Interviewer: The target is a D-Ala-D-Ala carboxypeptidase family metallohydrolase from Rhodoferax.

Target sequence: MQLSSHFELNELIVSELAARRGIANDPTPEVIDNLRRLCQSVLEPLRVKLGRPVVITSGYRCAALNSAVGGSPTSHHVLGRAADVLVPGLAPLLVCQTAQQMKLPCVQIIHEFGRWAHLSVGQPGTVPELLTASLAAGKTVYTRGLCHV

Starting nanobody, numbered sequentially: QVQLQESGGGLVQAGGSLRLSCAASGGTFIIIAVGWFRQAPGKEREFVAASVWSSGSTYYADSVRGRFTISRDNAKNTVYLEMNSLKPEDTAVYYCAAYVKGGGSLEVADDYNFWGQGTQVTVSS

The two are predicted to dock like this:
């Protein structure tokens, strides 16, 4: 099922952890609509701007899968409104900064651990929360802003 | 799926050294950190050391600090645990594990998502 020109439903829902643990990560029609909006409003414009493939490392996570990966109970992944992405050849911080500079309709832009960008979709005109996730003394911390880690 | 394979365990006299290896293969998960844990018979898994992928930061349990060194070889996709000045108390099955989602602590075994099968280390007195 195509969600947009370059993104299919499967790449937004596939999870090795879900398969390993027998978790059914099946989106509802409402979640699919959210994923379509995420792809059309955020991921496709970002792909065009960067001129490079945008690789989905995590998309929709059902409540059970979200718990299994240690995600927040209020995670936008549970609603199908977020994706964790990589862009080959670019640092994740640059991907986050590009999404911010383009004023994409993101609720959150998070630079995660120096390893990926977390992008969640909201309504047009939304001002994003900008965060950096890192490890301090072996524990996860969130810092305001898009920072080096 | 992510697979982790430990090697390098064995029998060694007290005061001796071993190098453990953890080779990572497969999977689509982005690893944030690799940790080493150990488990003696009848005990819970105990944190030993961890290496953070992006920063290169390392963390050690107090019981091994100064004796063990964690390192990695990016070309071989392998993490090493150099264990020096070994003591009989270091006898355990050693496991490597992958920390692929944040929100927790590197010292907590339950916060790691993927585990190797383990390698036995036995330190004789």
């Amino acid at each position: 099922m195509q969600l947009s020109s370059h993104f299919e439903l499967n790449e937004l829902i596939v999870s090795e952890l879900a398969a390993r643990r027998g978790i059914a990560n099946d989106p509802t029609p409402e979640v699919i609509d959210n994923l379509r909006r995420l792809c059309q409003s955020v991921l496709e414009p970002l792909r065009v701007k960067l001129g490079r493939p945008v690789v989905i490392t995590s998309g929709y996570r059902c409540a059970a899968l979200n718990s299994a990966v240690g995600g927040s109970p209020t995670s936008h992944h549970v609603l199908g409104r977020a994706a964790d992405v990589l862009v080959p050849g670019l640092a994740p911080l640059l991907v986050c900064q590009t999404a911010q500079q383009m004023k994409l309709p993101c609720v959150q832009i998070i630079h995660e651990f120096g390893r990926w960008a977390h992008l969640s979709v909201g309504q047009p005109g939304t001002v994003p929360e900008l965060l950096t996730a890192s490890l301090a003394a072996g524990k996860t911390v969130y810092t305001r802003g898009l920072c080096h880690v | 799926q992510v697979q982790l394979q430990e090697s390098g365990g064995g029998l060694v006299q007290a005061g001796g050294s071993l190098r453990l290896s953890c080779a990572a293969s497969g999977g689509t998960f982005i690893i944030i950190a690799v940790g080493w844990f150990r488990q003696a018979p009848g005990k819970e898994r105990e944190f030993v050391a961890a290496s953070v992928w992006s920063s290169g930061s390392t963390y050690y349990a107090d019981s091994v600090r100064g004796r063990f060194t964690i390192s990695r070889d990016n070309a071989k996709n392998t993490v090493y645990l150099e264990m020096n000045s070994l003591k009989p108390e270091d006898t355990a099955v050693y496991y490597c594990a992958a920390y692929v989602k944040g929100g927790g602590s590197l010292e907590v075994a339950d916060d790691y998502n993927f585990w190797g099968q383990g390698t036995q280390v036995t330190v004789s007195s």

Designer: All structures and outcomes here are computed predictions, with nothing measured.

Interviewer: The first trial is S54R, in the binder's CDR2. What happens?

Designer: It ranks far lower than the starting design. Ser54 hydrogen bonds to the backbone of the target's Phe113 and sits against Gly114, while the arginine variant has no reliable pose. A spot so close to the target's backbone probably lacks room for a long, charged side chain.

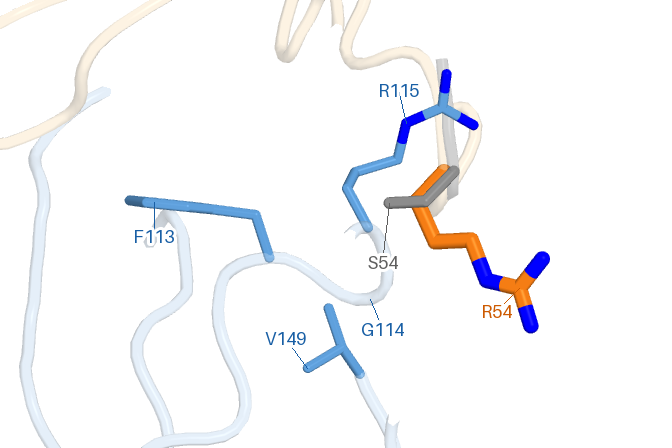
S54R near the target's Phe113, Gly114 and Arg115, with the old side chain gray, the new one orange and target residues blue. These views use one predicted model apiece and draw its polar contacts as dashes; the text goes by what most predictions agree on, which may be fewer bonds.

Interviewer: What about G104D with F114S, both in CDR3?

Designer: The pair ranks worse. The binder's Gly104 makes backbone hydrogen bonds to the target's Thr140, and its Phe114 lies against the target's Arg20. The variant cannot be placed with confidence, so either constraining the glycine position or removing the ring could be responsible.

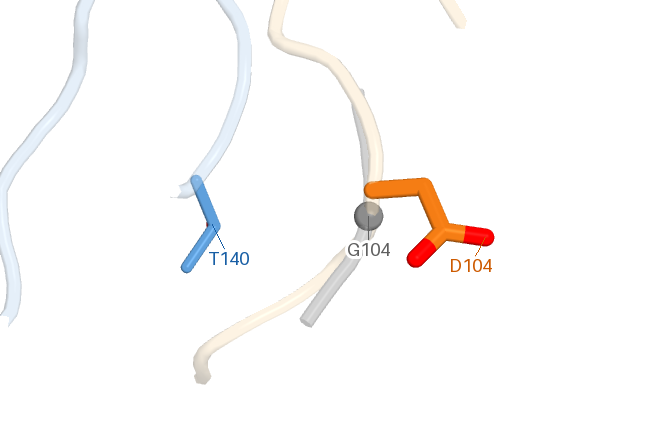
G104D beside the target's Thr140.

Interviewer: And F29Y in CDR1, with Y99T in CDR3?

Designer: They are predicted to destabilize the complex greatly. Phe29 rests on the target's Glu16 and Leu17, while Tyr99 only grazes its Leu135 and Thr140. With no dependable pose, I cannot separate the added hydroxyl at 29 from the lost ring at 99.

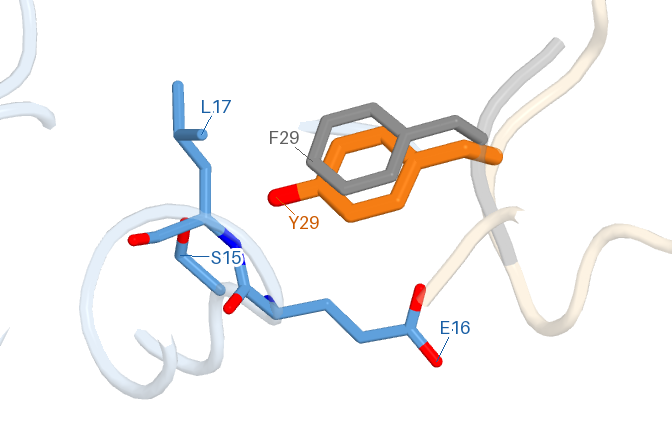
F29Y overlaid on the earlier pose, near the target's Glu16 and Leu17.

Interviewer: How does G104S do alone?

Designer: It ranks lower, and its binding mode is uncertain. In this version of the loop, glycine's flexibility may help the backbone reach the target's Thr140.

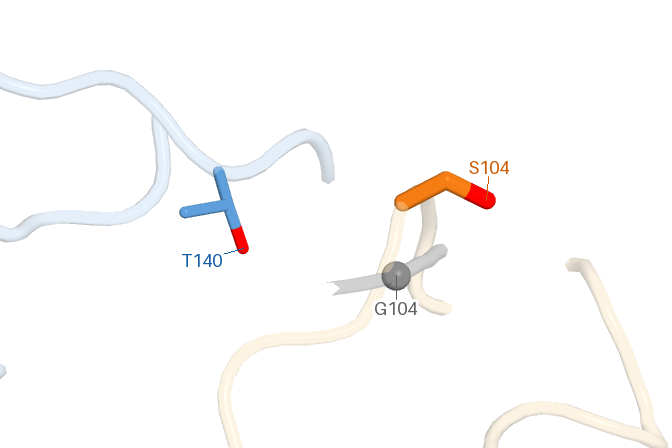
G104S next to the target's Thr140.

Interviewer: And its neighbor, G103N?

Designer: The ranking is about the same, so the starting sequence remains the working design. Gly103's hydrogen bond to the target's Thr140 gives way to a backbone bond between Asn103 and the target's Gly70. The binder's Gly102 picks up Thr140, and its Phe114 moves from the target's Arg20 to Leu17. These exchanges seem to cancel.

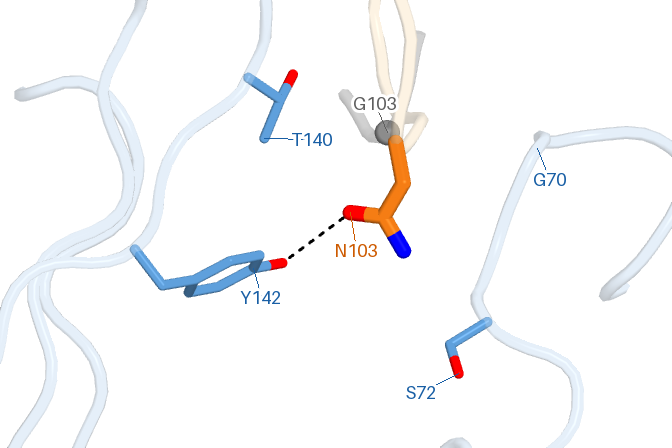
G103N with the target's Gly70 and Thr140.

Interviewer: What comes of G102A with L106P, in the same loop?

Designer: That variant is predicted to bind much more weakly, and has no convincing pose. Gly102 makes only glancing contacts, but Leu106 packs against the target's Leu135 and Gly138 and forms a backbone hydrogen bond with the latter. Proline lacks an amide hydrogen and restricts the backbone, which could spoil that fit, though alanine may contribute too.

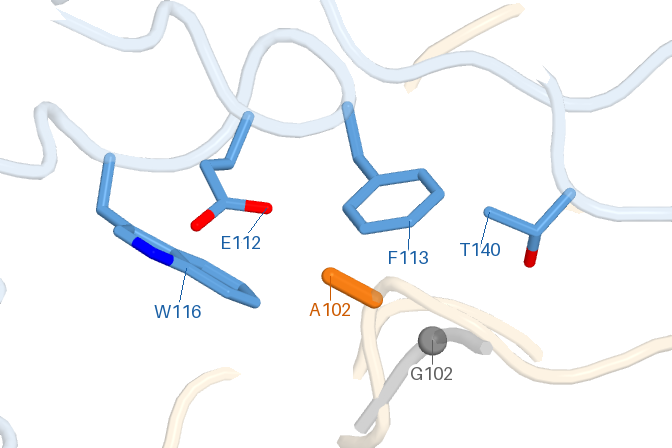
G102A overlaid on the earlier pose, near the target's Phe113, Trp116 and Thr140.

Interviewer: Next is K101Y with N113G, also in CDR3.

Designer: This is predicted to bind more tightly and becomes the working design. Lys101 lies against the target's Val69 and Gly70, whereas Tyr101 meets Leu17 and Val69, greasy partners that plausibly suit a ring. The binder's Asn113 only brushes the target's Arg20, while Gly113 hydrogen bonds to it through the backbone. In CDR1, Thr28 gains a hydrogen bond to the target's Glu16, and Phe29 leaves Leu17. Neither edit can take the credit alone.

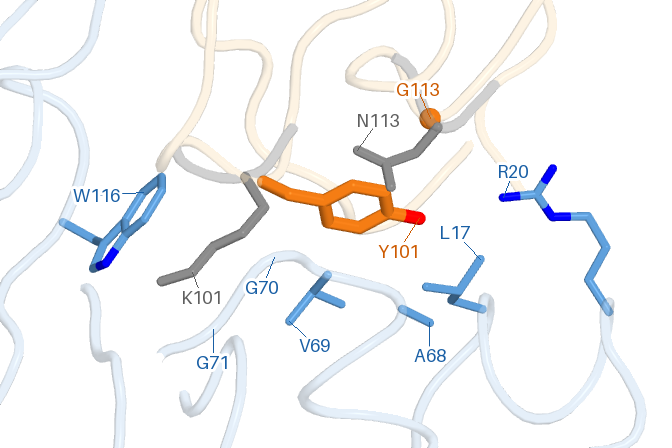
K101Y and N113G with the target's Leu17, Arg20 and Val69.

Interviewer: What does Y99F do on that background?

Designer: It ranks higher and is carried forward. Phe99 itself just grazes the target's Leu135, but CDR1 rearranges. Thr28 and Phe29 leave the target's Glu16 and make backbone hydrogen bonds to its Arg115, and Phe29 replaces Ile30 against its Leu86. Removing the hydroxyl may let the loops settle differently, though the contacts do not show how.

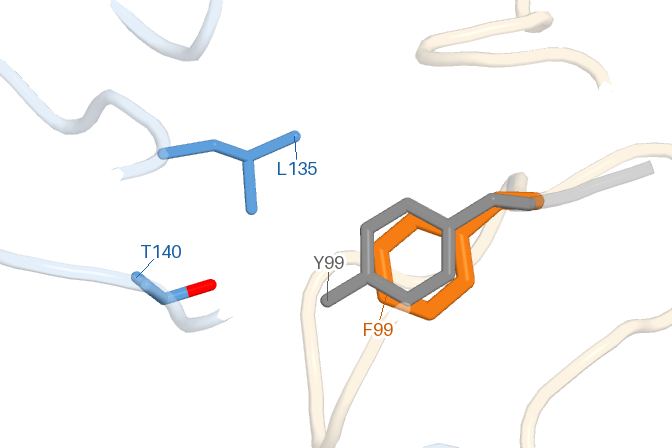
Y99F near the target's Leu135 and Thr140.

Interviewer: How about G102L with S105M, in CDR3?

Designer: The variant ranks worse than the working design. Leu102 keeps glycine's backbone bond to the target's Thr140, adds one to Val69 and packs against Trp116. Met105 touches the target's Lys139, as serine does. The binder's Ile32 and Tyr101 gain packing, while its Ile30 loses the target's Thr57. These mostly added contacts do not explain the decline.

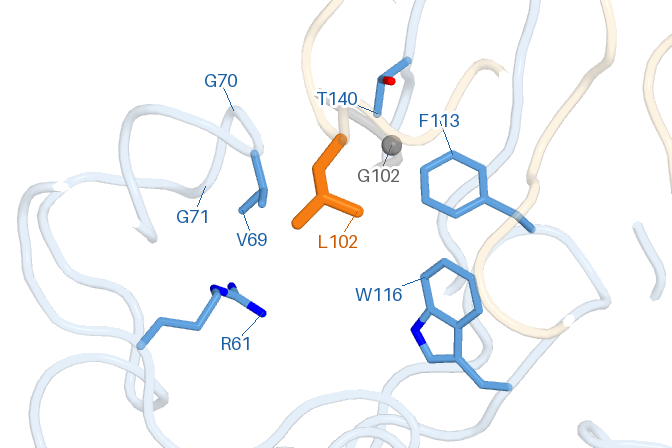
G102L among the target's Val69, Trp116 and Thr140.

Interviewer: And S105D with Y112W, again in CDR3?

Designer: The ranking falls sharply, and no trustworthy pose emerges. Ser105 sits against the target's Lys139, so aspartate looks attractive on paper, but a nearby opposite charge guarantees nothing. The binder's Tyr112 has no steady target contact, so tryptophan might act by disturbing the loop itself. Either edit could be the cause.

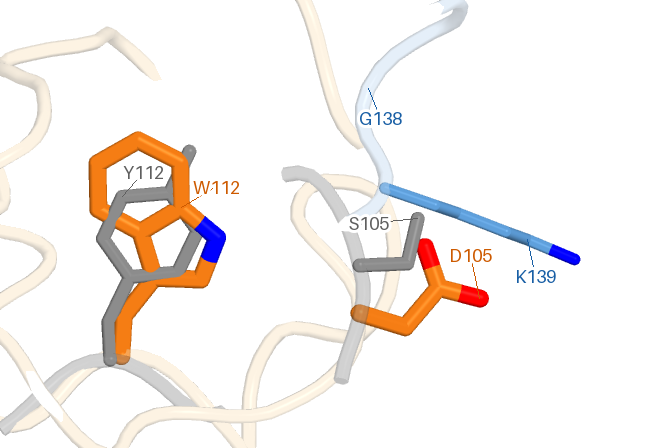
S105D and Y112W overlaid on the earlier pose, with the target's Gly138 and Lys139.

Interviewer: What about L106H by itself?

Designer: It is predicted to destabilize the complex severely, leaving the pose unresolved. Leucine offers a nonpolar surface to the target's Leu135 and Gly138. A flat, polar histidine probably fits poorly there and may also dislodge the backbone bond to Gly138.

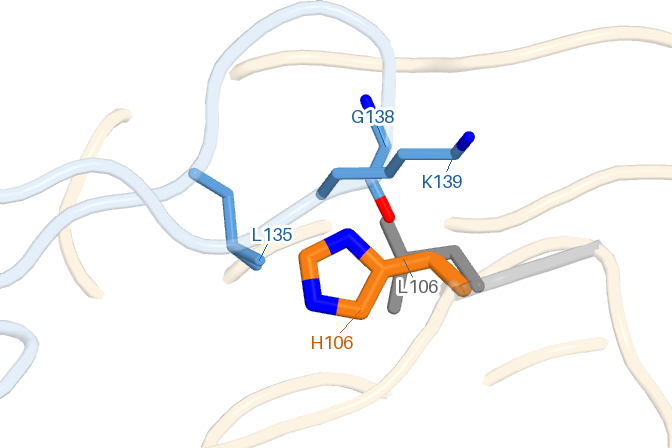
L106H overlaid on the earlier pose, beside the target's Leu135 and Gly138.

Interviewer: Then comes I32W in CDR1, with Y59L in CDR2.

Designer: Together they rank far lower, with no settled binding mode. Ile32 nestles against the target's Phe113 and Trp116, where tryptophan may be too bulky. Tyr59 covers the target's Ala137 and Gly138, which leucine might do less well. The two effects cannot be separated.

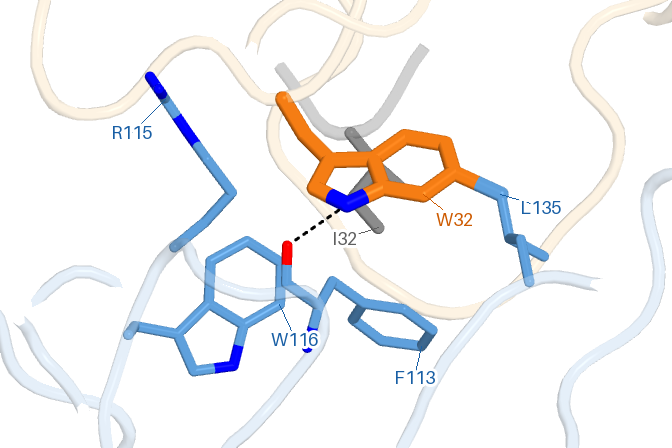
I32W near the target's Phe113 and Trp116.

Interviewer: And Y59K with F99W?

Designer: Much weaker binding is predicted. Lys59 scarcely reaches the target's Ala137 and Gly138, while Trp99 packs more fully on its Leu135 than phenylalanine does. Those small target residues plausibly favor a flat ring at 59, but the larger ring at 99 could carry its own cost.

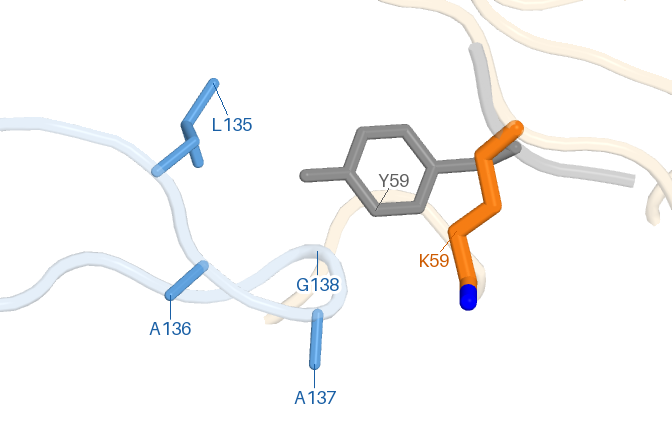
Y59K beside the target's Ala137 and Gly138.

Interviewer: What if F99Y restores the tyrosine, alongside G102V?

Designer: That ranks far worse. The pose shifts, with Tyr99 now against the target's Leu86 rather than near Leu135. Val102 has no stable contact, where glycine bonds to the target's Thr140. The binder's Ser105 and Gly113 also lose the target's Lys139 and Arg20, respectively. Undoing a favorable edit probably costs something, and a branched side chain may strain the loop.

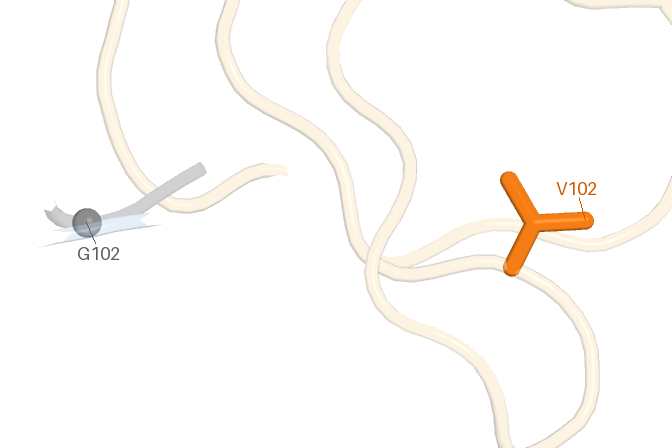
G102V, with the old binder overlaid on the new pose and no target residue close enough to draw.

Interviewer: How does G102T fare alone?

Designer: It is predicted to bind more weakly. Thr102 packs against the target's Phe113 but gives up the backbone bond to Thr140, and the binder's Ser105 loses the target's Lys139. Every variant replacing Gly102 ranks lower, suggesting that the loop needs its flexibility, although only this trial isolates the position.

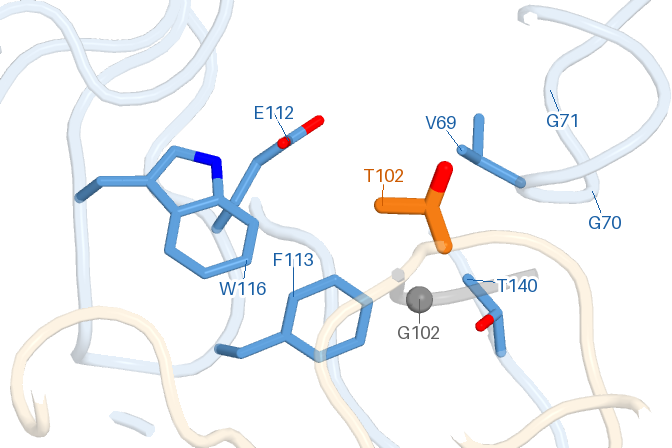
G102T with the target's Phe113, Trp116 and Thr140.

Interviewer: And I30D, in CDR1?

Designer: It ranks much lower. Ile30 packs against the target's Thr57, whereas Asp30 merely skims Thr57, Arg115 and Trp116, forming no salt bridge with the arginine. The binder's Ser105 again loses the target's Lys139. Trading nonpolar packing for an unpaired charge is the likely cost.

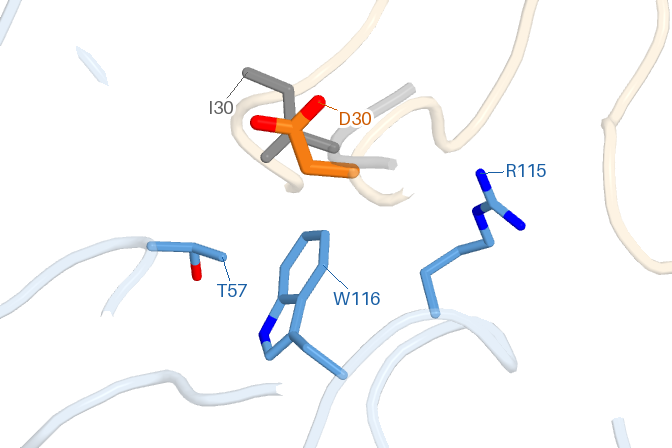
I30D near the target's Thr57, Arg115 and Trp116.

Interviewer: What about G104S together with F114Y?

Designer: The pair is predicted to stabilize the complex and becomes the working design. Gly104 by now only brushes the target, while Ser104 makes a backbone hydrogen bond with its Thr140. The binder's Tyr114 touches the target's Glu16 and Arg20 more lightly than phenylalanine does. Phe99 gains packing on the target's Leu135, and Tyr101 on its Gly71 and Trp116. Meanwhile, the binder's Ile30, Gly102 and Ser105 lose their contacts with Thr57, Thr140 and Lys139, respectively. Since G104S alone ranks lower on the starting design, the difference may lie in the altered loops or in F114Y.

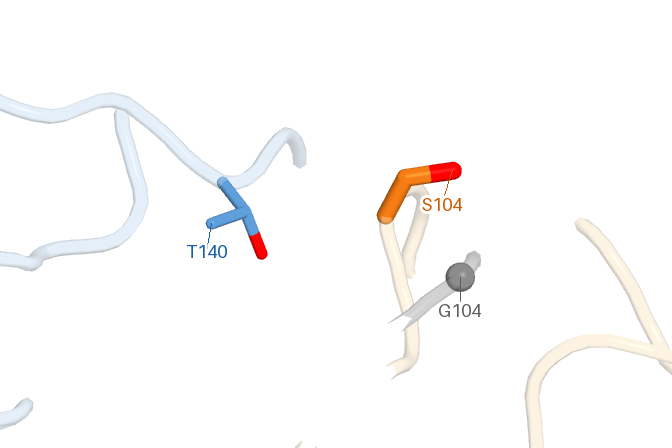
G104S alongside the target's Thr140.

Interviewer: And W53L in CDR2, with S104P?

Designer: The variant ranks far worse. Trp53 lies against the target's Arg115, a pairing that suits a broad aromatic ring, while Leu53 makes no lasting contact. Pro104 keeps the backbone bond with the target's Thr140, but the binder's Tyr101 loses the target's Gly71 and Trp116. Both the missing ring and a stiffer loop are plausible causes.

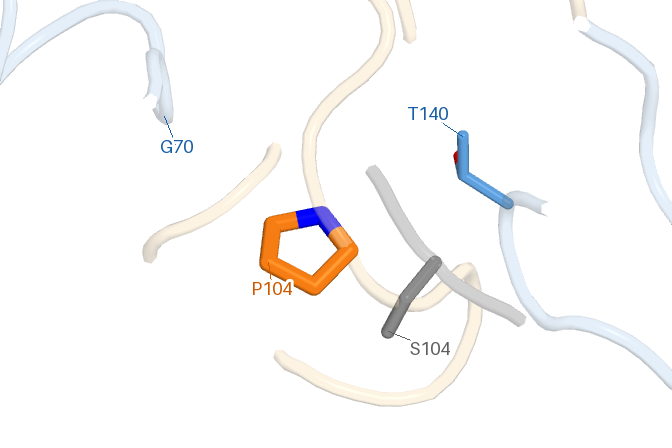
S104P with the target's Gly70 and Thr140.

Interviewer: Which design is best overall?

Designer: The one carrying Y99F, K101Y, G104S, N113G and F114Y. It ranks far higher than the start, and its predicted interface is confident.

Its sequence is: QVQLQESGGGLVQAGGSLRLSCAASGGTFIIIAVGWFRQAPGKEREFVAASVWSSGSTYYADSVRGRFTISRDNAKNTVYLEMNSLKPEDTAVYYCAAFVYGGSSLEVADDYGYWGQGTQVTVSS

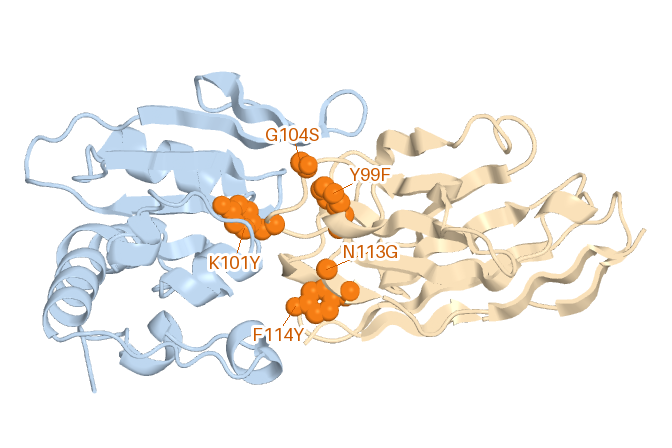
The whole final complex, with the target pale blue, the binder pale orange and side chains that differ from the start as orange spheres.

Interviewer: What does this target want from a binder?

Designer: The predictions favor nonpolar packing supported by backbone hydrogen bonds. In CDR1, Phe29 covers the target's Thr57 and Leu86, Ile32 meets its Phe113 and Trp116, and the backbones of Thr28, Phe29 and Ile31 bond to its Arg115. In CDR2, they favor a small serine at 54 against the target's backbone, with aromatic rings at 53 over Arg115 and at 59 over Ala137 and Gly138.

The target's Leu135 draws the binder's hydrophobic Val52, Phe99 and Leu106, while Tyr101 supplies a ring against the target's Val69, Gly71 and Trp116. CDR3 does best with glycine at 102 and with the backbones of 103, 104 and 106 placed to bond to the target's Thr140 and Gly138.

The single edits argue against arginine at 54, aspartate at 30, histidine at 106 and threonine at 102. Less certainly, the paired edits discourage extra bulk at 32, proline at 104 or 106, and removing the rings at 53 and 59. Serine at 104 is favored only in combination, so it needs judging together with the rest of its loop.